This site on glutaredoxin asks a binder to handle oily and charged surface together. Tyrosines, valines and isoleucines along its strands lie near lysines, an aspartate-bearing loop and a helix carrying glutamates, so the nonpolar groups must be covered without stranding the charges. All structures and outcomes here are model predictions, and experiments could show different effects on binding.

Target sequence: MKAVVYSRDNCQWCDRVRQLFKSVDIKYIEYKYGVDYTKQEFQQEFGCDATFPQIQIDNKHIGGCKDTLHYLKTKNLI

Starting binder, an 89-residue minibinder: QVTEKDLRKAMRELRRAQVGSEDDNKKALALIRRIIRLIVRFKKQKKKNGEGLSKKERSLIKRMIKIMLKVAKFHNFSKKEIEKIFKEL

Predicted complex (target, then binder):
Amino acid sequence: MKAVVYSRDNCQWCDRVRQLFKSVDIKYIEYKYGVDYTKQEFQQEFGCDATFPQIQIDNKHIGGCKDTLHYLKTKNLI
Amino acid sequence: QVTEKDLRKAMRELRRAQVGSEDDNKKALALIRRIIRLIVRFKKQKKKNGEGLSKKERSLIKRMIKIMLKVAKFHNFSKKEIEKIFKEL
């Protein structure tokens, strides 16, 4: 199981997702806002009301931190 | 002809690169090779037309290279593979 994280600086929920993935040994690639993608690219991908972070796991768009916790619970990984 | 829009679309596809199976390494490699060919063709078109790359275009290509390197590292491509693939740039 591997993940993609779209994050930004000064993001408490981004920190929580990183800690979560490390604790359950899920490898992830992280793209950082303003370095790896723009606001326009983020909104084009996730919608104009999307918040940080945005998470993908095994080619599925999961959502934010809460959605990621739910998904991992359904997989009995937490 | 290769446009800036084509380059941006390819970058979006690369960021979405599949991360869940052994076939993801092959897919990532194929995407990276395709993007490199797009960049090379884009540069050739500019040169053929007597044009240099704009500041915006150079910045985009730099970002594309950085993201391709990040993806290659994530998929554990060897240093030799990376050097060989990126040599055309």

The binder faces the site with helices 1 and 3. Edited residues always belong to the binder, and the residues they touch belong to the target.

## Round 1

Arg15→Tyr/Arg63→Leu/Lys70→Arg/Phe74→Trp alters both helices. In helix 1, Arg15 rests on the target's Tyr6 and Tyr31. In helix 3, Arg63 pairs with Glu41, Lys70 pairs with Asp36 and touches Ile29 to Tyr31, and Phe74 covers Lys2, Lys27, Tyr28 and Ile29. Predicted binding is far weaker, with no reliable pose to assign blame.

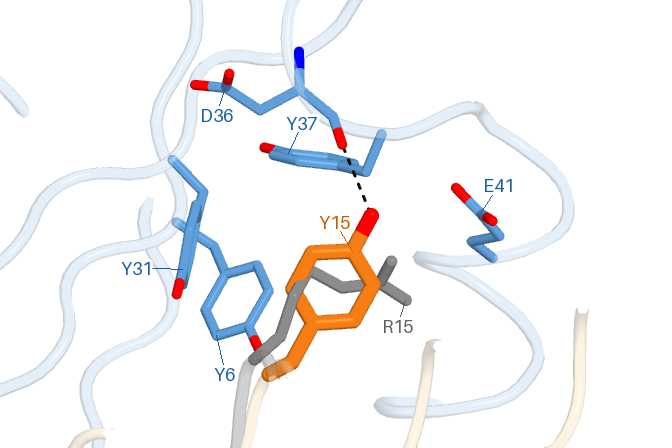
Arg15→Tyr near Tyr6 and Tyr31, with the old side chain gray, the new one orange and target residues blue. These views use one predicted model apiece and draw its polar contacts as dashes; the text follows the consensus of the predictions, so the two can differ.

## Round 2

Val19→Leu/Phe74→Ser enlarges a helix 1 residue touching the target's Lys2 and removes the ring beside that lysine. The variant ranks far lower. Ser74 retains only Ile29, while Leu19 moves onto the ring's former patch, apparently without making up for it.

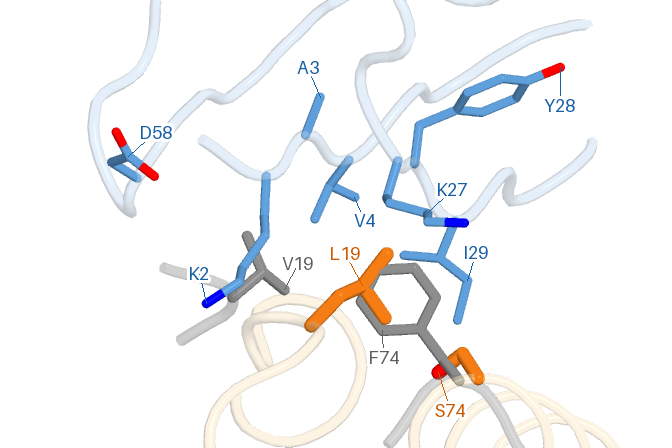
Val19→Leu/Phe74→Ser around the target's Lys2, Tyr28 and Ile29.

## Round 3

Arg16→Glu/Phe74→His reverses a helix 1 charge paired with the target's Glu45 and puts a more polar ring over Tyr28 and Ile29. By the model, this design is much less likely to bind. Its placement is uncertain, but repulsion from Glu45 is plausible.

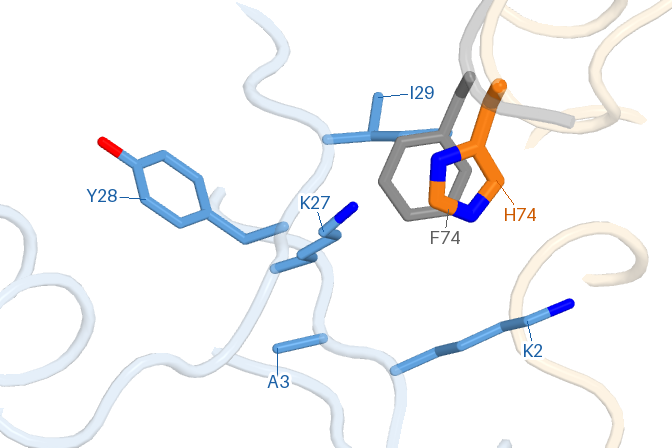
Phe74→His beside the target's Lys27, Tyr28 and Ile29.

## Round 4

In Arg12→Lys/Arg15→Leu/Lys70→Glu/Asn76→Ala, Arg12 grazes the target's Gln44 and Glu45, Arg15 lies on the tyrosines, Lys70 pairs with Asp36, and loop residue Asn76 has no lasting partner. The result comes out far behind in the prediction, without a dependable pose. An acid facing Asp36 is one suspect.

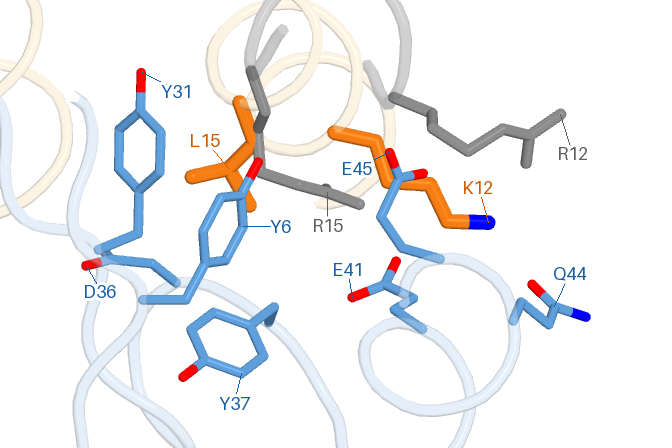
Arg15→Leu/Arg12→Lys near the target's Tyr6, Tyr31 and Glu45.

## Round 5

Arg12→His/Leu14→Val/Arg15→Ile/Arg16→Gln removes helix 1 arginines facing the target's tyrosines and Glu45, and trims a leucine brushing Tyr31. It ranks much lower. Ile15 still covers both tyrosines and His12 hydrogen-bonds to Glu45, but Gln16 loses the salt bridge and Val14 loses touch. Packing alone may not replace positive charge here.

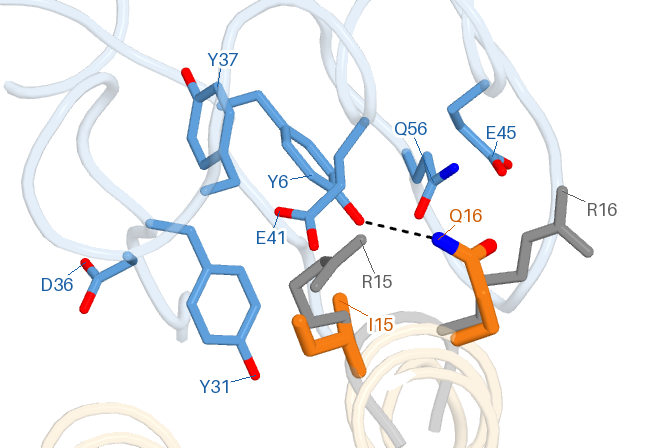
Arg15→Ile/Arg16→Gln near the target's Tyr6, Tyr31 and Glu45.

## Round 6

Arg15→Lys/Lys70→Arg swaps the basic residues on the target's tyrosines and at Asp36. Predicted binding is about the same, and the starting design remains the running best. Lys15 leaves Tyr6 but hydrogen-bonds to the Asp36 backbone, Arg70 keeps the Asp36 salt bridge, and the binder's Arg12 now pairs with Glu45. Preserving charge probably helps the trade balance.

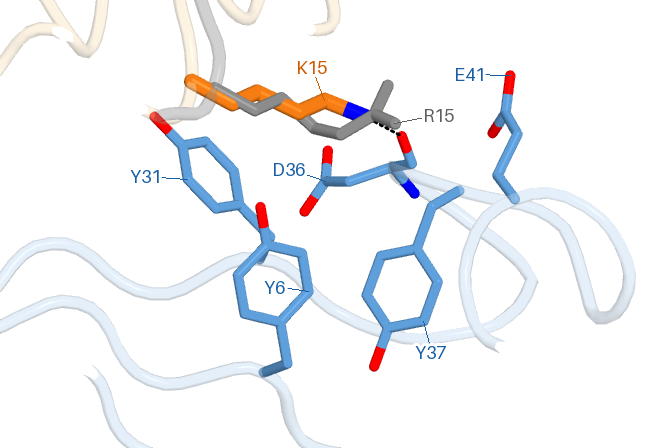
Arg15→Lys among the target's Tyr6, Tyr31 and Asp36.

## Round 7

Arg15→Gln/Arg16→Tyr/Lys70→Tyr neutralizes the residues meeting the target's tyrosines, Glu45 and Asp36. The design falls far behind in the prediction and has no trustworthy pose. These side chains can hydrogen-bond, but cannot offset acidic charge, a likely cost.

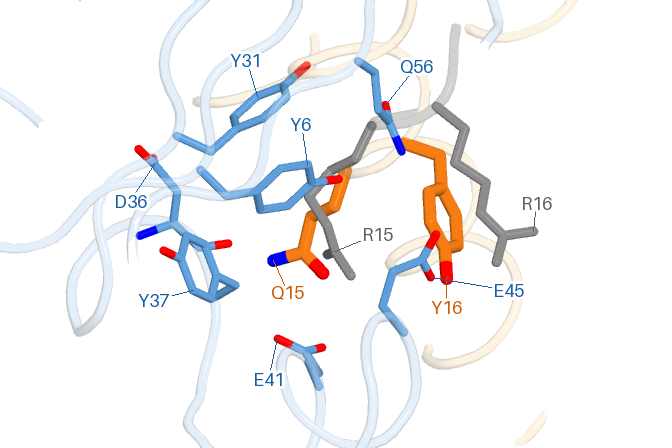
Arg15→Gln/Arg16→Tyr, laid onto the earlier pose, near the target's Tyr6, Tyr31 and Glu45.

## Round 8

Arg8→His/Arg15→Tyr/Lys70→His puts rings in place of a helix 1 arginine grazing the target's Glu41, the arginine on the tyrosines and the lysine at Asp36. Modelled binding is much weaker, and the pose is unresolved. Histidine, short and mostly neutral, may replace that lysine poorly.

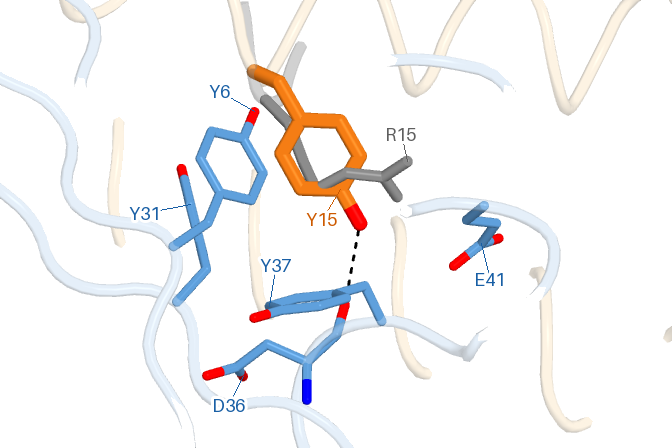
Arg15→Tyr beside the target's Tyr6, Tyr31 and Glu41.

## Round 9

Arg12→Leu/Val19→Glu/Arg63→Leu/Phe74→Ile replaces arginines near the target's Glu45 and Glu41, the valine on Lys2 and the ring over Tyr28 and Ile29. The model finds binding far less likely and settles on no placement. Lost charge and lost aromatic surface could both contribute.

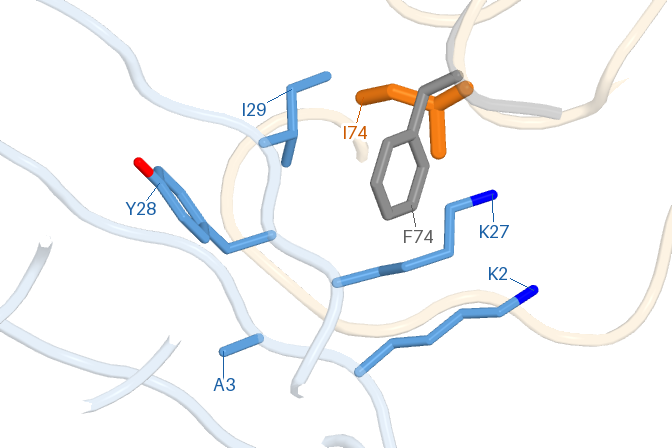
Phe74→Ile, laid onto the earlier pose, by the target's Lys2, Tyr28 and Ile29.

## Round 10

Lys5→Gln/Gln18→Ala/Val19→Leu/Gly20→Gln mostly reworks the end of helix 1. Gln18 hydrogen-bonds to the target's Asn59, Val19 touches Lys2, and Lys5 and Gly20 have no steady partners. Predicted binding is stronger, making this the running best.

Ala18 rests on Ile29, and Leu19 spreads across Ala3, Val4, Gln56, Ile57 and Asn59. Gln20 makes a backbone hydrogen bond with Lys2, and the binder's Arg12 pairs with Glu45. Better nonpolar coverage is a likely reason, though no edit is isolated. Leucine sat elsewhere in round 2, so its role seems to depend on the accompanying residues.

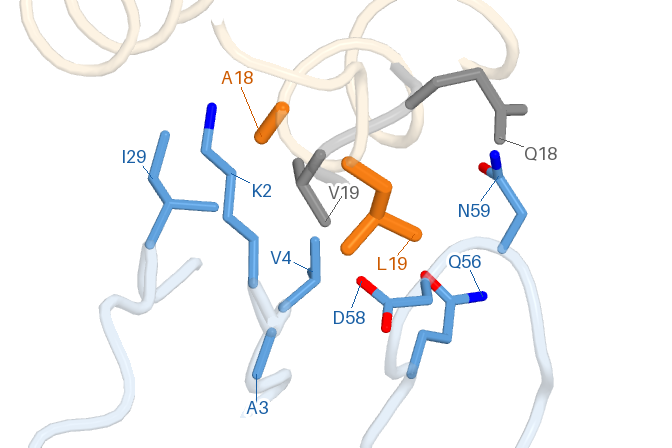
Val19→Leu/Gln18→Ala against the target's Val4, Ile29, Gln56 and Asn59.

## Round 11

Phe74→Lys/Asn76→Trp changes the ring on the target's nonpolar patch, now also backbone-bonded to Lys27, and an asparagine skimming that lysine. The variant ranks far lower and lacks a credible pose. Another positive charge between Lys2 and Lys27 may be unwelcome.

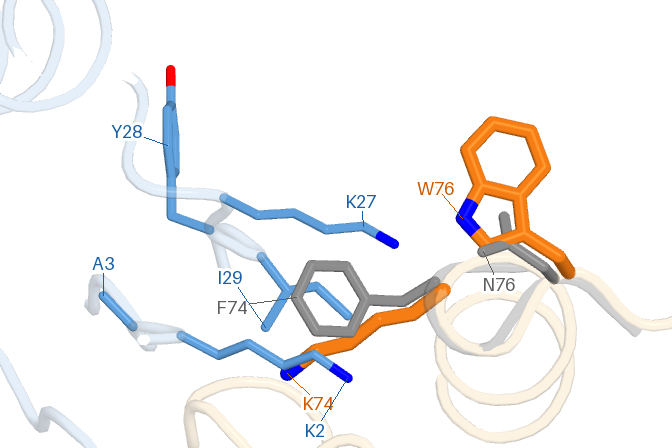
Phe74→Lys/Asn76→Trp, laid onto the earlier pose, near the target's Lys2, Lys27 and Ile29.

## Round 12

Arg8→Ser/Ile36→Val removes an arginine now paired with the target's Glu41 and shortens a helix 2 residue with no steady target contact. This comes out ahead in the prediction and is carried forward. Neither new residue holds a partner, so the contacts do not explain the gain.

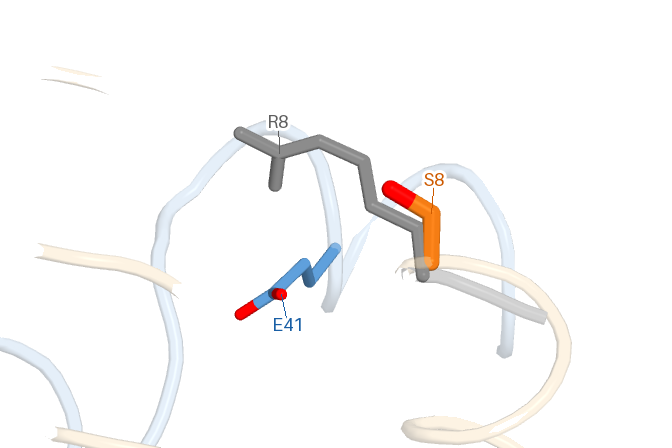
Arg8→Ser beside the target's Glu41.

## Round 13

Arg15→Met/Arg16→Thr/Glu22→Asp/Phe74→Asp comes next. Arg15 now both packs and hydrogen-bonds with the target's tyrosines and pairs with Glu41 and Glu45. Arg16 holds Glu45 and the Asn59 backbone, loop residue Glu22 touches Lys2, and Phe74 covers its patch. Predicted binding weakens sharply, leaving no firm pose, probably because salt bridges and ring packing go together.

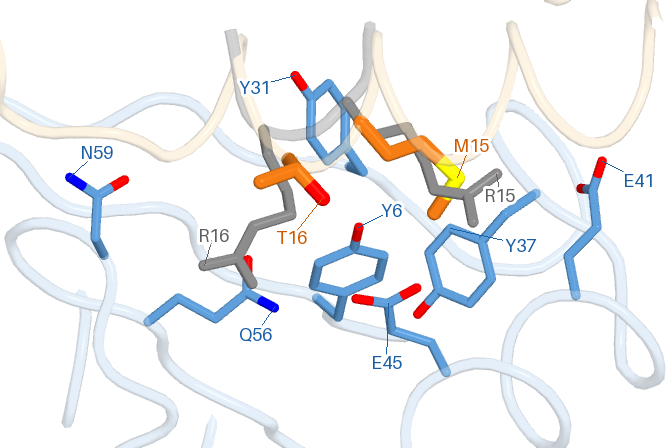
Arg15→Met/Arg16→Thr, laid onto the earlier pose, near the target's Tyr6, Tyr31 and Glu45.

## Round 14

Arg15→Lys/Ala18→Val/Leu60→Glu/Arg63→Asp alters the arginine on the target's tyrosines, the alanine on Ile29, a helix 3 leucine grazing Glu41 and an arginine touching Asp36 and pairing with Glu41. It ranks much lower. Lys15 keeps Tyr31 and Glu41, and Val18 keeps Ile29, but both new acids disengage. Since Lys15 was tolerated in round 6, repulsion from Glu41 is the stronger suspect.

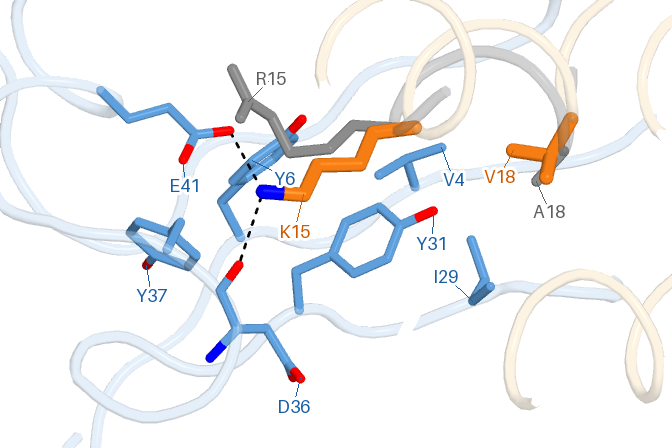
Arg15→Lys/Ala18→Val near the target's Ile29, Tyr31 and Glu41.

## Round 15

Lys66→Ser/Ile67→Val/His75→Phe falls within helix 3. Lys66 brushes the target's Val35 and Asp36, Ile67 lies on Tyr31 and Asp36, and His75 skims Lys2. The model rates this more likely to bind, and it becomes the running best.

Ser66 hydrogen-bonds to Asp36, Val67 retains its packing, and Phe75 still only skims Lys2. The binder's Asp23 gains a salt bridge to Lys2 and Leu19 a backbone bond to Asn59, while Gln20 loses its bond. Smaller side chains may seat the helix more snugly on the Asp36 loop.

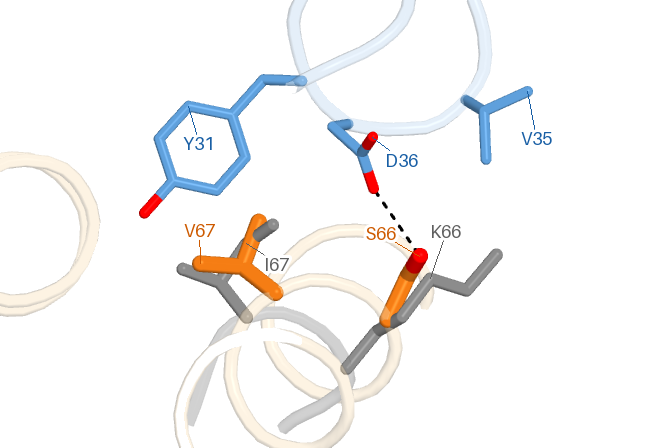
Ile67→Val/Lys66→Ser against the target's Tyr31, Val35 and Asp36.

## Round 16

Met11→Phe/Arg15→Asn/Val67→Phe changes a helix 1 methionine grazing the target's Asp36 and Glu41, the arginine linking the tyrosines with Glu41, and the valine on Tyr31 and Asp36. The design lands far behind in the prediction, with no convincing pose. Asparagine lacks arginine's reach and charge, and the rings may crowd the loop.

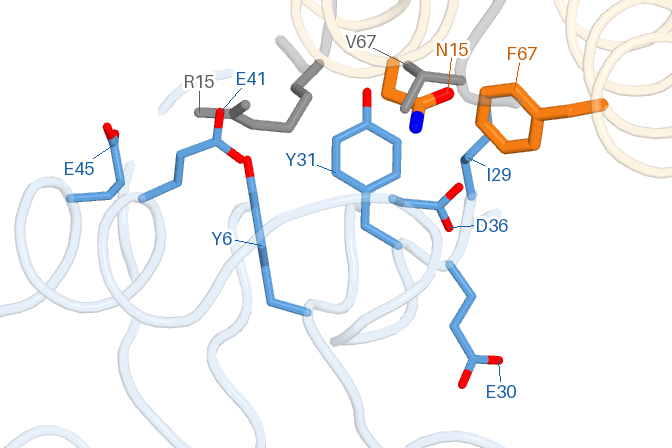
Arg15→Asn/Val67→Phe around the target's Tyr6, Tyr31 and Asp36.

## Round 17

Met11→Gln/Leu19→Met/Leu60→Ala/Val67→Ser edits light contacts with the target's Asp36 and Glu41, the leucine over Val4 and Ile57, and the valine on Tyr31. Predicted binding is weaker. Gln11 and Ser67 hydrogen-bond to Asp36, but Ser67 leaves Tyr31, Met19 releases Ala3 and Ile57, and the binder's Arg12 loses Glu45. The new bonds apparently do not repay those losses.

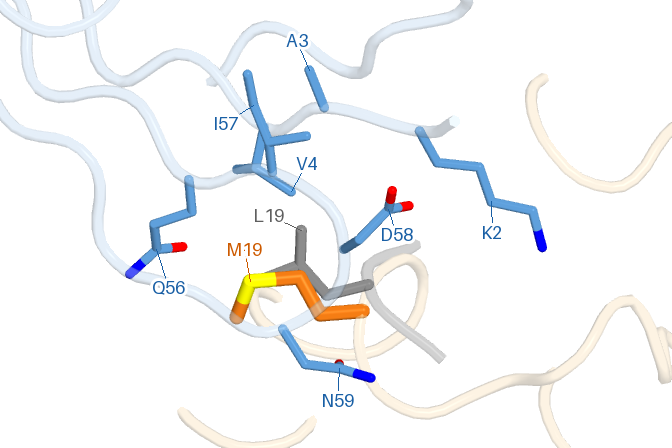
Leu19→Met over the target's Val4, Gln56, Ile57 and Asn59.

## What the target wants

The best design overall is that of round 15, which also carries the edits of rounds 10 and 12. It ranks far above the start, with a confidently predicted interface.

Final binder: QVTEQDLSKAMRELRRAALQSEDDNKKALALIRRIVRLIVRFKKQKKKNGEGLSKKERSLIKRMISVMLKVAKFFNFSKKEIEKIFKEL

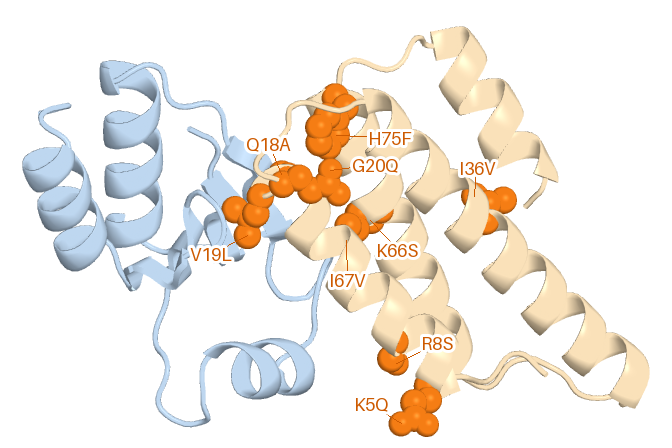
The final complex, with the target pale blue, the binder pale orange and side chains that differ from the start as orange spheres.

The predictions favor long, positive side chains facing the target's acids: binder Arg12 and Arg16 at Glu45, Arg15 and Arg63 at Glu41, and Lys70 at Asp36. Arg15 also packs and hydrogen-bonds with Tyr6 and Tyr31. Opposite the target's Lys2, the binder's Asp23 supplies a negative charge.

Along the strands, they favor fitted nonpolar groups: binder Phe74 over Tyr28 and Ile29, Leu19 over Val4 and Ile57, and a small Ala18 on Ile29. At the Asp36 loop, compact Val67 packs while Ser66 hydrogen-bonds.

Edits always came in groups, so these preferences are inferred. The predictions argue against replacing Phe74, neutralizing binder positions 15, 16 or 70, putting acids opposite the target's acids, and trading nonpolar packing for extra hydrogen bonds.